Student: The target is an FeS cluster biogenesis domain-containing protein from Bacillales.

Its sequence is: MNITFTETAIDRITPLLAGDDAVLNLVFDTEDCGCSVNGVPTLWIVSKANEEKLVAETNRFTLTYKAKDEIFFEENMTIDFHEKNKSYILKSNNQIYNASMSLINKR

The starting nanobody is: EVQLVESGGGLVQPGGSLTLSCAASGFTFRDYVMAWYRQAPGKKRELVAFILGDGYTYYMDSVKGRFTISRDNAKNSVYLQMNSLRAEDTAVYYCAAHKFSGLKASWGQGTLVTVSS

In silico complex, binder last:
Amino acid sequence: MNITFTETAIDRITPLLAGDDAVLNLVFDTEDCGCSVNGVPTLWIVSKANEEKLVAETNRFTLTYKAKDEIFFEENMTIDFHEKNKSYILKSNNQIYNASMSLINKR
Amino acid sequence: EVQLVESGGGLVQPGGSLTLSCAASGFTFRDYVMAWYRQAPGKKRELVAFILGDGYTYYMDSVKGRFTISRDNAKNSVYLQMNSLRAEDTAVYYCAAHKFSGLKASWGQGTLVTVSS
């Protein structure tokens, strides 16, 4: 999995990870029901990568994800920040995954 | 019921221009991400451009500077202005509507664009 952060996303996220113990976690949040119909991609700040997670290739931050979630995503994706909406956009060259993605502090 | 109807496809020479239109109904248009996708014969569907309700736009690299997406929220319509067309732009173009969150989209039936001398 390769994730490219845009410059606007980098500028927004960098100060949120100050303190060096935090990494990003890309989750496929199914809202307690596990239903594929309502699953949404979400970005979490977590204290440290756990051994049971995979690490994506990125142009900046350490980003982790669960192996079981890999089937919901693509090999190459981009994370951008939407300044007006104050949220993130996860997309690929092939589809929009979430045009209003939250970054949630889970530390 | 969500309905998306594309129009404006056709045969055009390289370097030419074409405007695609998509008329939408059955949902609150301004709350949706409107997108154009394309699929060439034997290839996977690819995202060409999208536009949010507030005017934020994205373009794939190969069309940036040549294509312009726009929307008219009063007419529930989205447009793709295609300039400087190339042979590799030949595809069936699909209009799509996405909620801001989630992977589910509604799709039009497509309109064919052929770029050939």

Tutor: The structures and binding effects here are all model predictions, so experiments might show otherwise.

Student: What happens to binding if the first step introduces Tyr58Asp into the nanobody?

Tutor: Predicted binding stays put. In CDR2, Tyr58 rests against the target's Lys91, whereas aspartate forms a salt bridge with it, apparently an even trade. The parent sequence, meaning the best design so far, is unchanged.

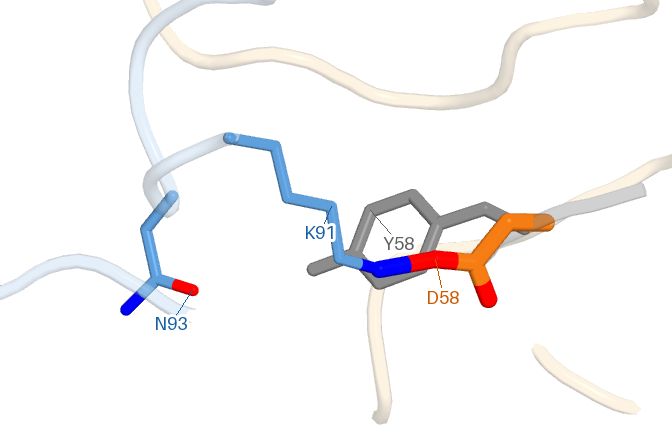
Tyr58Asp is shown with the old side chain in gray, the new one in orange and target residues Lys91 and Asn93 in blue. In every panel, a dashed line is a polar contact in that particular model; the text counts only contacts that most of the models share.

Student: Is binding increased, decreased or unchanged by Leu52Phe with Leu103Phe?

Tutor: About unchanged in the prediction, so neither is kept. In CDR2, Leu52 touches the target's His82, and phenylalanine also reaches its Ile89 and Ala99. In CDR3, either residue at 103 lies against target Phe28 and Tyr97. The binder's framework Tyr37 gains a hydrogen bond to the target's Ile96 backbone, yet the added contacts bring no net benefit.

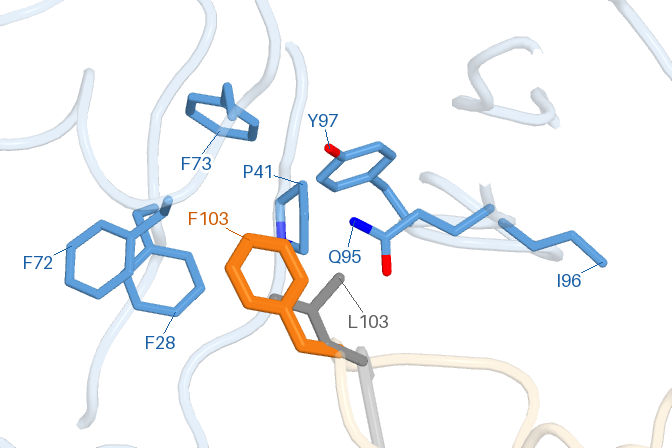
Leu103Phe is shown among target residues including Phe28, Pro41 and Tyr97.

Student: Does Leu52Glu retain, exceed or fall short of the parent sequence's binding?

Tutor: It is predicted to fall short and is dropped. Leucine covers the target's His82, while the glutamate variant cannot be placed reliably. A charge may be unwelcome so near the target's nonpolar Ile89 and Ala99.

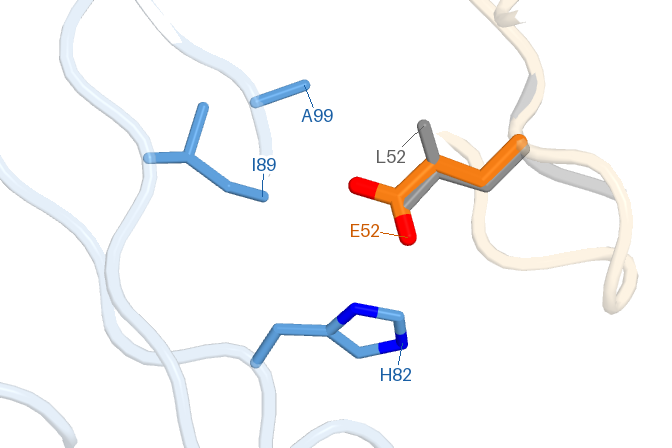
Leu52Glu is laid onto the earlier design's pose beside target His82, Ile89 and Ala99.

Student: What happens with Leu52Phe and Leu103Met together?

Tutor: Predicted binding increases, and both enter the parent sequence. Phe52 again extends from target His82 to Ile89 and Ala99, and Met103 keeps leucine's partners, target Phe28 and Tyr97. The binder's framework Leu47 loses contact with target Gln95 and Ile96. Only residue 103 differs from the earlier pair, so flexible methionine may fit that aromatic patch better than a rigid ring.

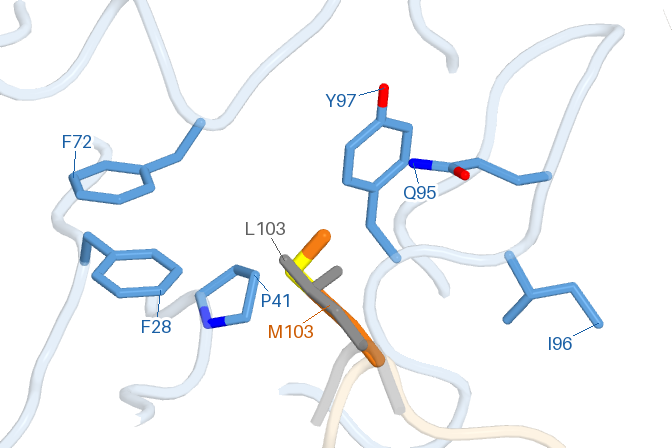
Leu103Met is shown among target residues including Phe28, Pro41 and Tyr97.

Student: How would you classify the reversal Phe52Leu?

Tutor: Computed binding is about unchanged, and Phe52 stays. Leucine holds on to the target's His82 but gives up Ile89 and Ala99. Those extra contacts seem dispensable, which points to Met103 as the main source of the previous gain.

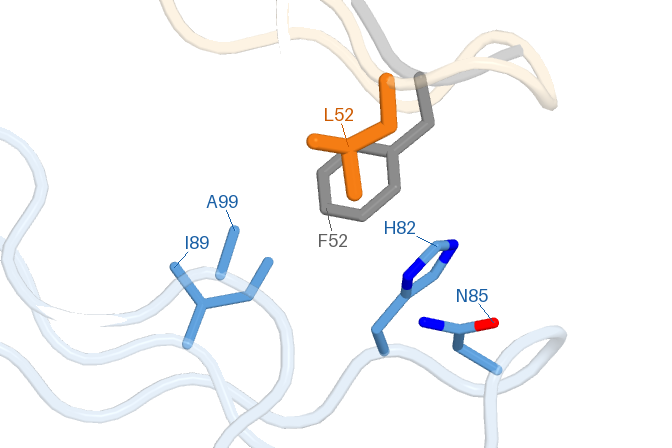
Phe52Leu is shown with target His82, Asn85, Ile89 and Ala99.

Student: How does Tyr58Glu compare with the parent sequence?

Tutor: Its predicted binding falls short, so Tyr58 remains. Tyrosine now both touches and hydrogen-bonds to the target's Lys91, while the glutamate variant has no dependable pose. Since aspartate is tolerated in the starting design, charge alone is an unlikely explanation. Glutamate's extra length may position that charge poorly.

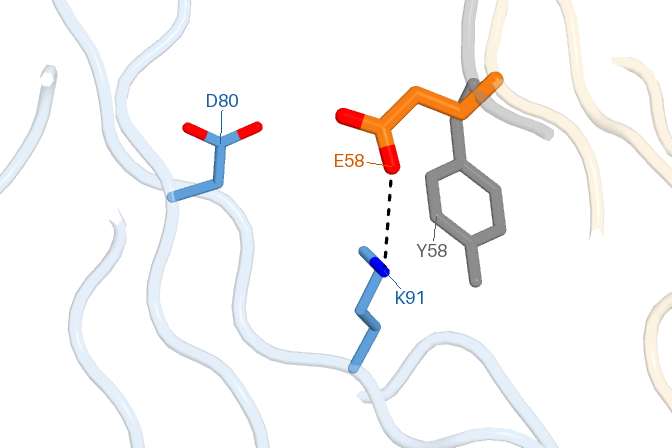
Tyr58Glu is shown with target Asp80 and Lys91.

Student: Suppose the next step is Val33Met. What happens to binding?

Tutor: It decreases sharply in the prediction, and valine stays. This CDR1 residue only grazes the target's Ile96 and Ala99, yet methionine leaves the binding arrangement uncertain. I infer that there is little room here for a longer side chain.

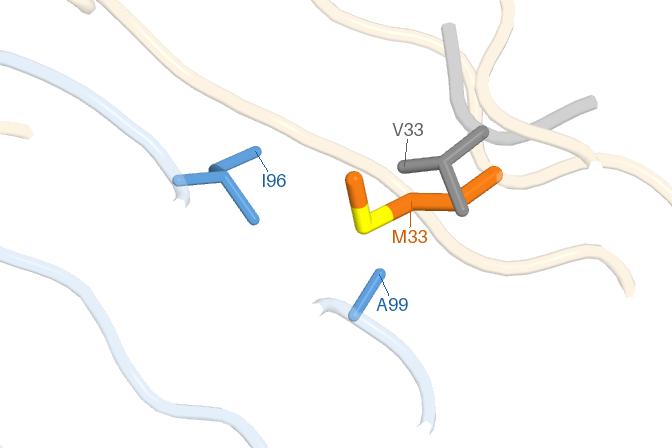
Val33Met is shown with target Ile96 and Ala99.

Student: Does Tyr56Leu leave binding increased, decreased or unchanged?

Tutor: Decreased, as modelled, so it is discarded. Tyr56 in CDR2 hydrogen-bonds to the target's Asp80 and leans on its His82 and Ile89. Leucine has neither the hydroxyl nor the flat ring, which could explain the loss, though its own contacts cannot be assigned with confidence.

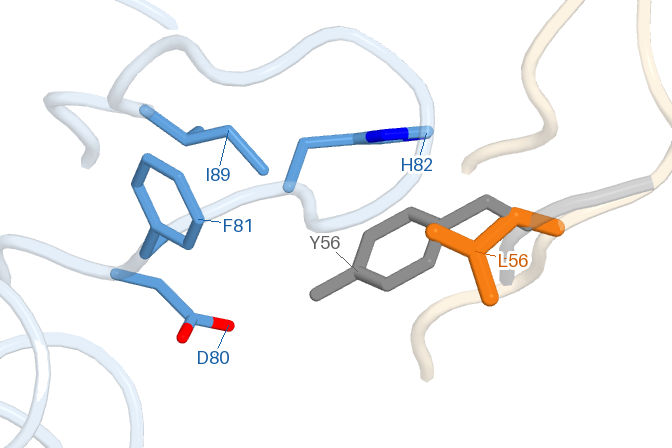
Tyr56Leu is shown with target Asp80, Phe81, His82 and Ile89.

Student: Does Phe50Val with Tyr56Asp retain, exceed or fall short of the parent sequence's binding?

Tutor: It falls short in the prediction, and neither is kept. Phe50 in CDR2 lies against target Ile89, Lys91 and Ile96, a surface valine would probably cover less well. Aspartate at 56 could repel the target's Asp80, tyrosine's hydrogen-bond partner. The variant's placement is unclear, and the two effects cannot be separated.

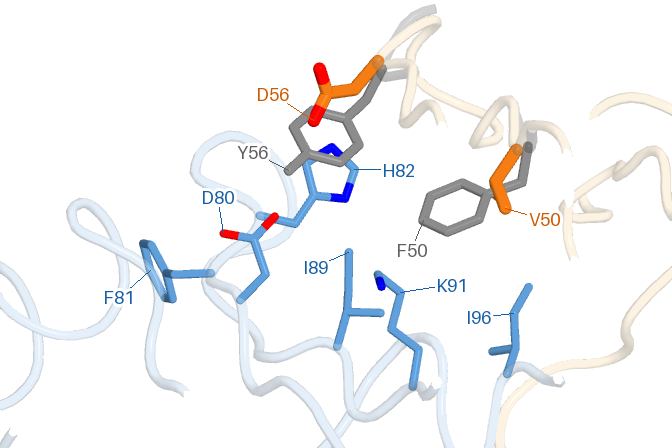
Phe50Val and Tyr56Asp are laid onto the earlier design's pose near target residues including Asp80, Ile89, Lys91 and Ile96.

Student: What does Lys99Arg do to binding?

Tutor: Predicted binding stays put, as does the parent sequence. The binder's Lys99 in CDR3 only brushes the target's Ala99, and arginine finds no lasting partner. Exchanging these positive side chains seems to matter little.

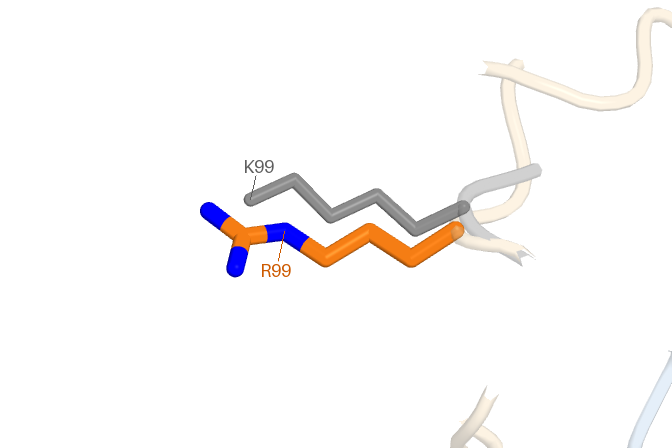
Lys99Arg is shown with no target residue close enough to be drawn.

Student: How would you classify the effect of His98Gln?

Tutor: Predicted binding is increased, and Gln98 is carried forward. Histidine at this CDR3 position sits against the target's Ile96. Glutamine preserves that contact and adds a hydrogen bond to the Ile96 backbone, while the binder's Phe100 gains contact with target Ala99. The flexible amide plausibly reaches a backbone group that the ring cannot.

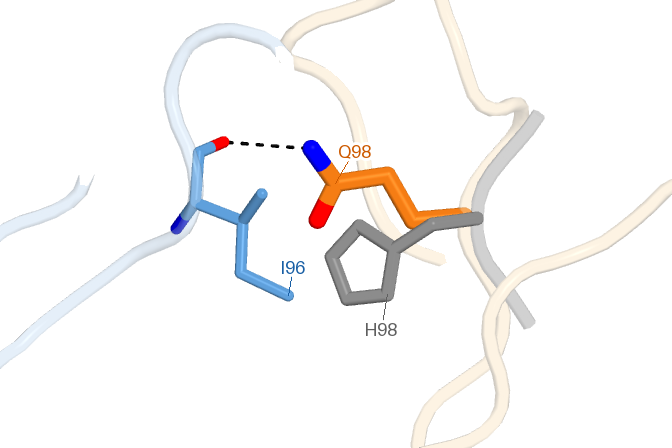
His98Gln is shown with target Ile96.

Student: Where does Gly102Ser stand against the parent sequence?

Tutor: It exceeds it in computed binding and is adopted. Both residues at this CDR3 position merely skim target Val40, Ile96 and Tyr97, so direct contacts don't explain the gain. The neighbouring binder Ser101 does acquire a hydrogen bond to the target's Ser100 backbone, so replacing flexible glycine may steady the loop.

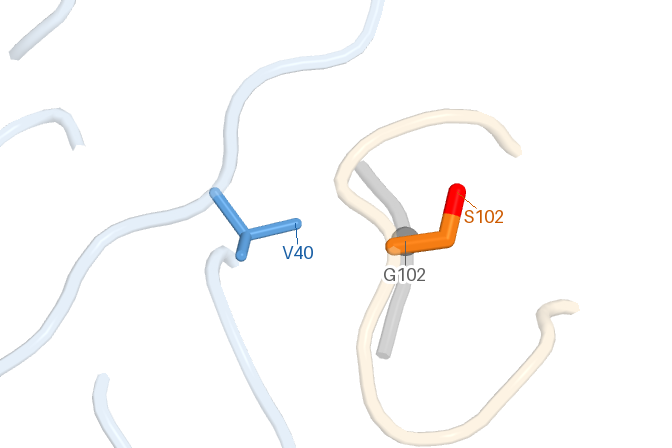
Gly102Ser is shown with target Val40.

Student: What happens if Phe100Tyr is introduced?

Tutor: Modelled binding increases, and Tyr100 joins the parent sequence. Either CDR3 residue forms backbone-to-backbone hydrogen bonds with target Ala99 and Ser100 and nestles against Ala99. The added hydroxyl has no evident partner, so the contacts leave this gain unexplained.

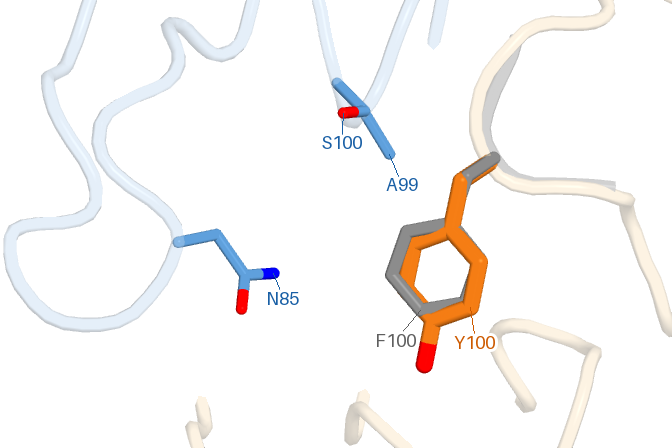
Phe100Tyr is shown with target Asn85, Ala99 and Ser100.

Student: Is binding increased, decreased or unchanged by Tyr58His with Ser102Gly?

Tutor: Decreased in the prediction, so both are dropped. Histidine keeps tyrosine's contact and hydrogen bond with target Lys91. Glycine, like serine, lightly touches target Val40, Ile96 and Tyr97, and it also grazes Asn98. Undoing the helpful serine substitution is a plausible cause, but histidine may contribute.

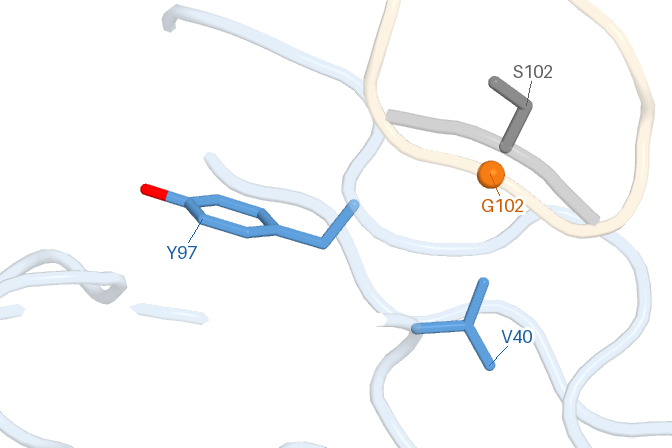
Ser102Gly is shown with target Val40 and Tyr97.

Student: Does Gln98Asp retain, exceed or fall short of the parent sequence's binding?

Tutor: It is predicted to fall far short, and Gln98 stays. Glutamine touches the target's Ile96 and bonds to its backbone, whereas the aspartate variant finds no convincing placement. Aspartate is shorter and lacks the amide's hydrogen-bond donor, so it may lose that bond and strand a charge beside a nonpolar side chain.

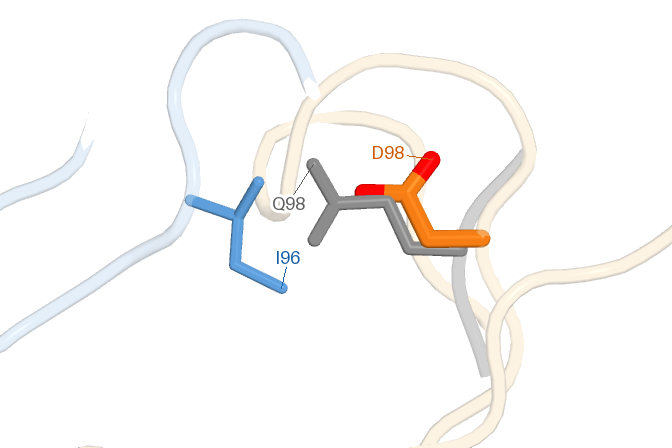
Gln98Asp is shown with target Ile96.

Student: What happens to binding with Tyr56Trp and Tyr58Phe?

Tutor: It is expected to decrease, so both tyrosines remain. Trp56 still meets target His82 and Ile89, and Phe58 still meets Lys91, but the hydrogen bonds to target Asp80 and Lys91 disappear. The binder's Phe50 also loses contact with target Ile89. Aromatic bulk alone seems insufficient, though neither substitution can be singled out.

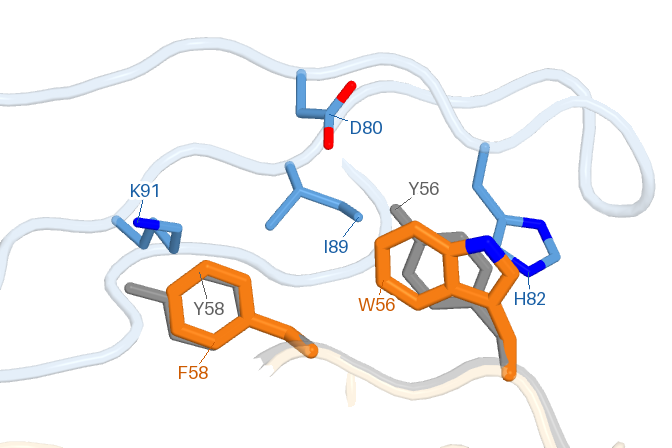
Tyr56Trp and Tyr58Phe are shown with target Asp80, His82, Ile89 and Lys91.

Student: How would you classify Ser101Arg?

Tutor: Predicted binding is about unchanged, and serine stays. Both residues at this CDR3 position hydrogen-bond to the target's Ser100 backbone. Arginine also rests against that residue, while the binder's Phe50 slips away from target Ile89, perhaps offsetting any benefit.

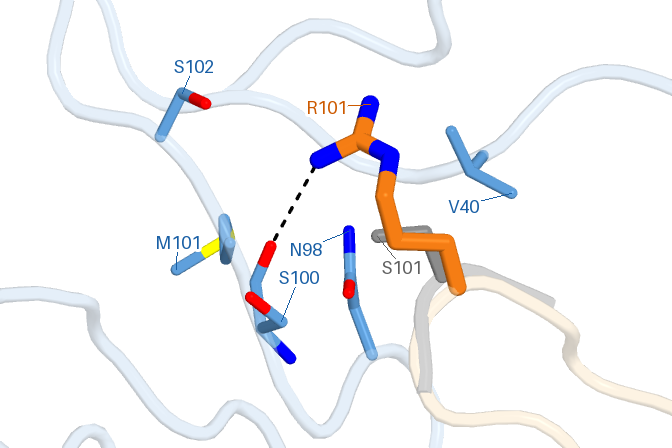
Ser101Arg is shown among target residues including Val40, Asn98 and Ser100.

Student: How does Tyr58Asp compare with the current parent sequence?

Tutor: It roughly retains the predicted binding and is not adopted. A salt bridge to the target's Lys91 replaces tyrosine's packing and hydrogen bond, and the binder's Leu47 gains contact with target Asn94. As in the first step, either way of engaging the lysine appears to serve.

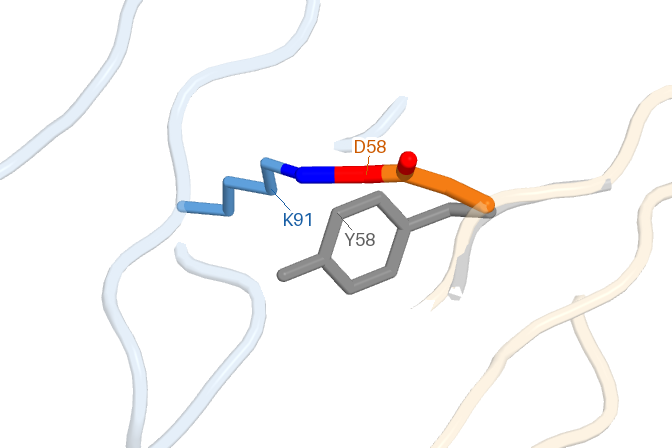
Tyr58Asp is shown with target Lys91.

Student: What does Tyr100Asn do to binding?

Tutor: Predicted binding decreases greatly, so Tyr100 stays. Asparagine preserves the backbone hydrogen bonds with target Ala99 and Ser100 but loses the packing against Ala99. Phenylalanine and tyrosine can both supply that packing, suggesting that the backbone pairing needs a ring's support.

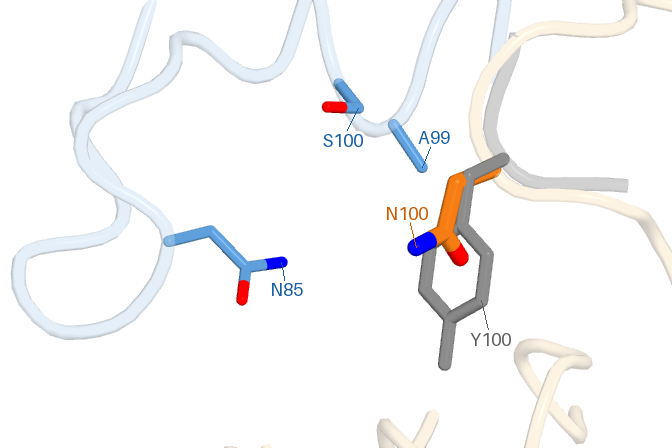
Tyr100Asn is shown with target Asn85, Ala99 and Ser100.

Student: Which design is best overall?

Tutor: The one carrying Leu52Phe, His98Gln, Phe100Tyr, Gly102Ser and Leu103Met. It is predicted to bind far better than the start, with a confidently modelled interface.

Its sequence is: EVQLVESGGGLVQPGGSLTLSCAASGFTFRDYVMAWYRQAPGKKRELVAFIFGDGYTYYMDSVKGRFTISRDNAKNSVYLQMNSLRAEDTAVYYCAAQKYSSMKASWGQGTLVTVSS

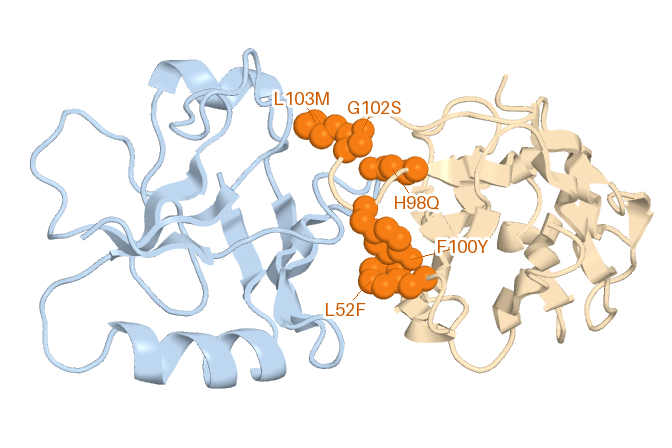
The whole final complex is shown with the target in pale blue, the binder in pale orange and the side chains that differ from the start as orange spheres.

Student: What does this target want from a binder?

Tutor: The predictions favor a CDR3 that combines bonds to the target's backbone with close packing. That means glutamine at 98 against target Ile96, and an aromatic residue at 100, preferably tyrosine, along target Ala99 and Ser100. They also prefer serine to glycine at 102, and methionine at 103 against target Phe28, Pro41 and Tyr97.

In CDR2, they favor keeping Phe50 over target Ile89 and Ile96, Tyr56 bonded to target Asp80, leucine or phenylalanine at 52 beside target His82, and tyrosine or aspartate at 58 facing target Lys91. The binder's Asp54 and Leu47 also hydrogen-bond to target His82 and the Asn93 backbone respectively, though no step tests them. Binder positions 99 and 101 tolerate arginine without benefit.

The predictions disfavor glutamate at 52 or 58, leucine at 56, and giving up both tyrosine hydroxyls at 56 and 58. They weigh most heavily against methionine at 33, aspartate at 98 and asparagine at 100.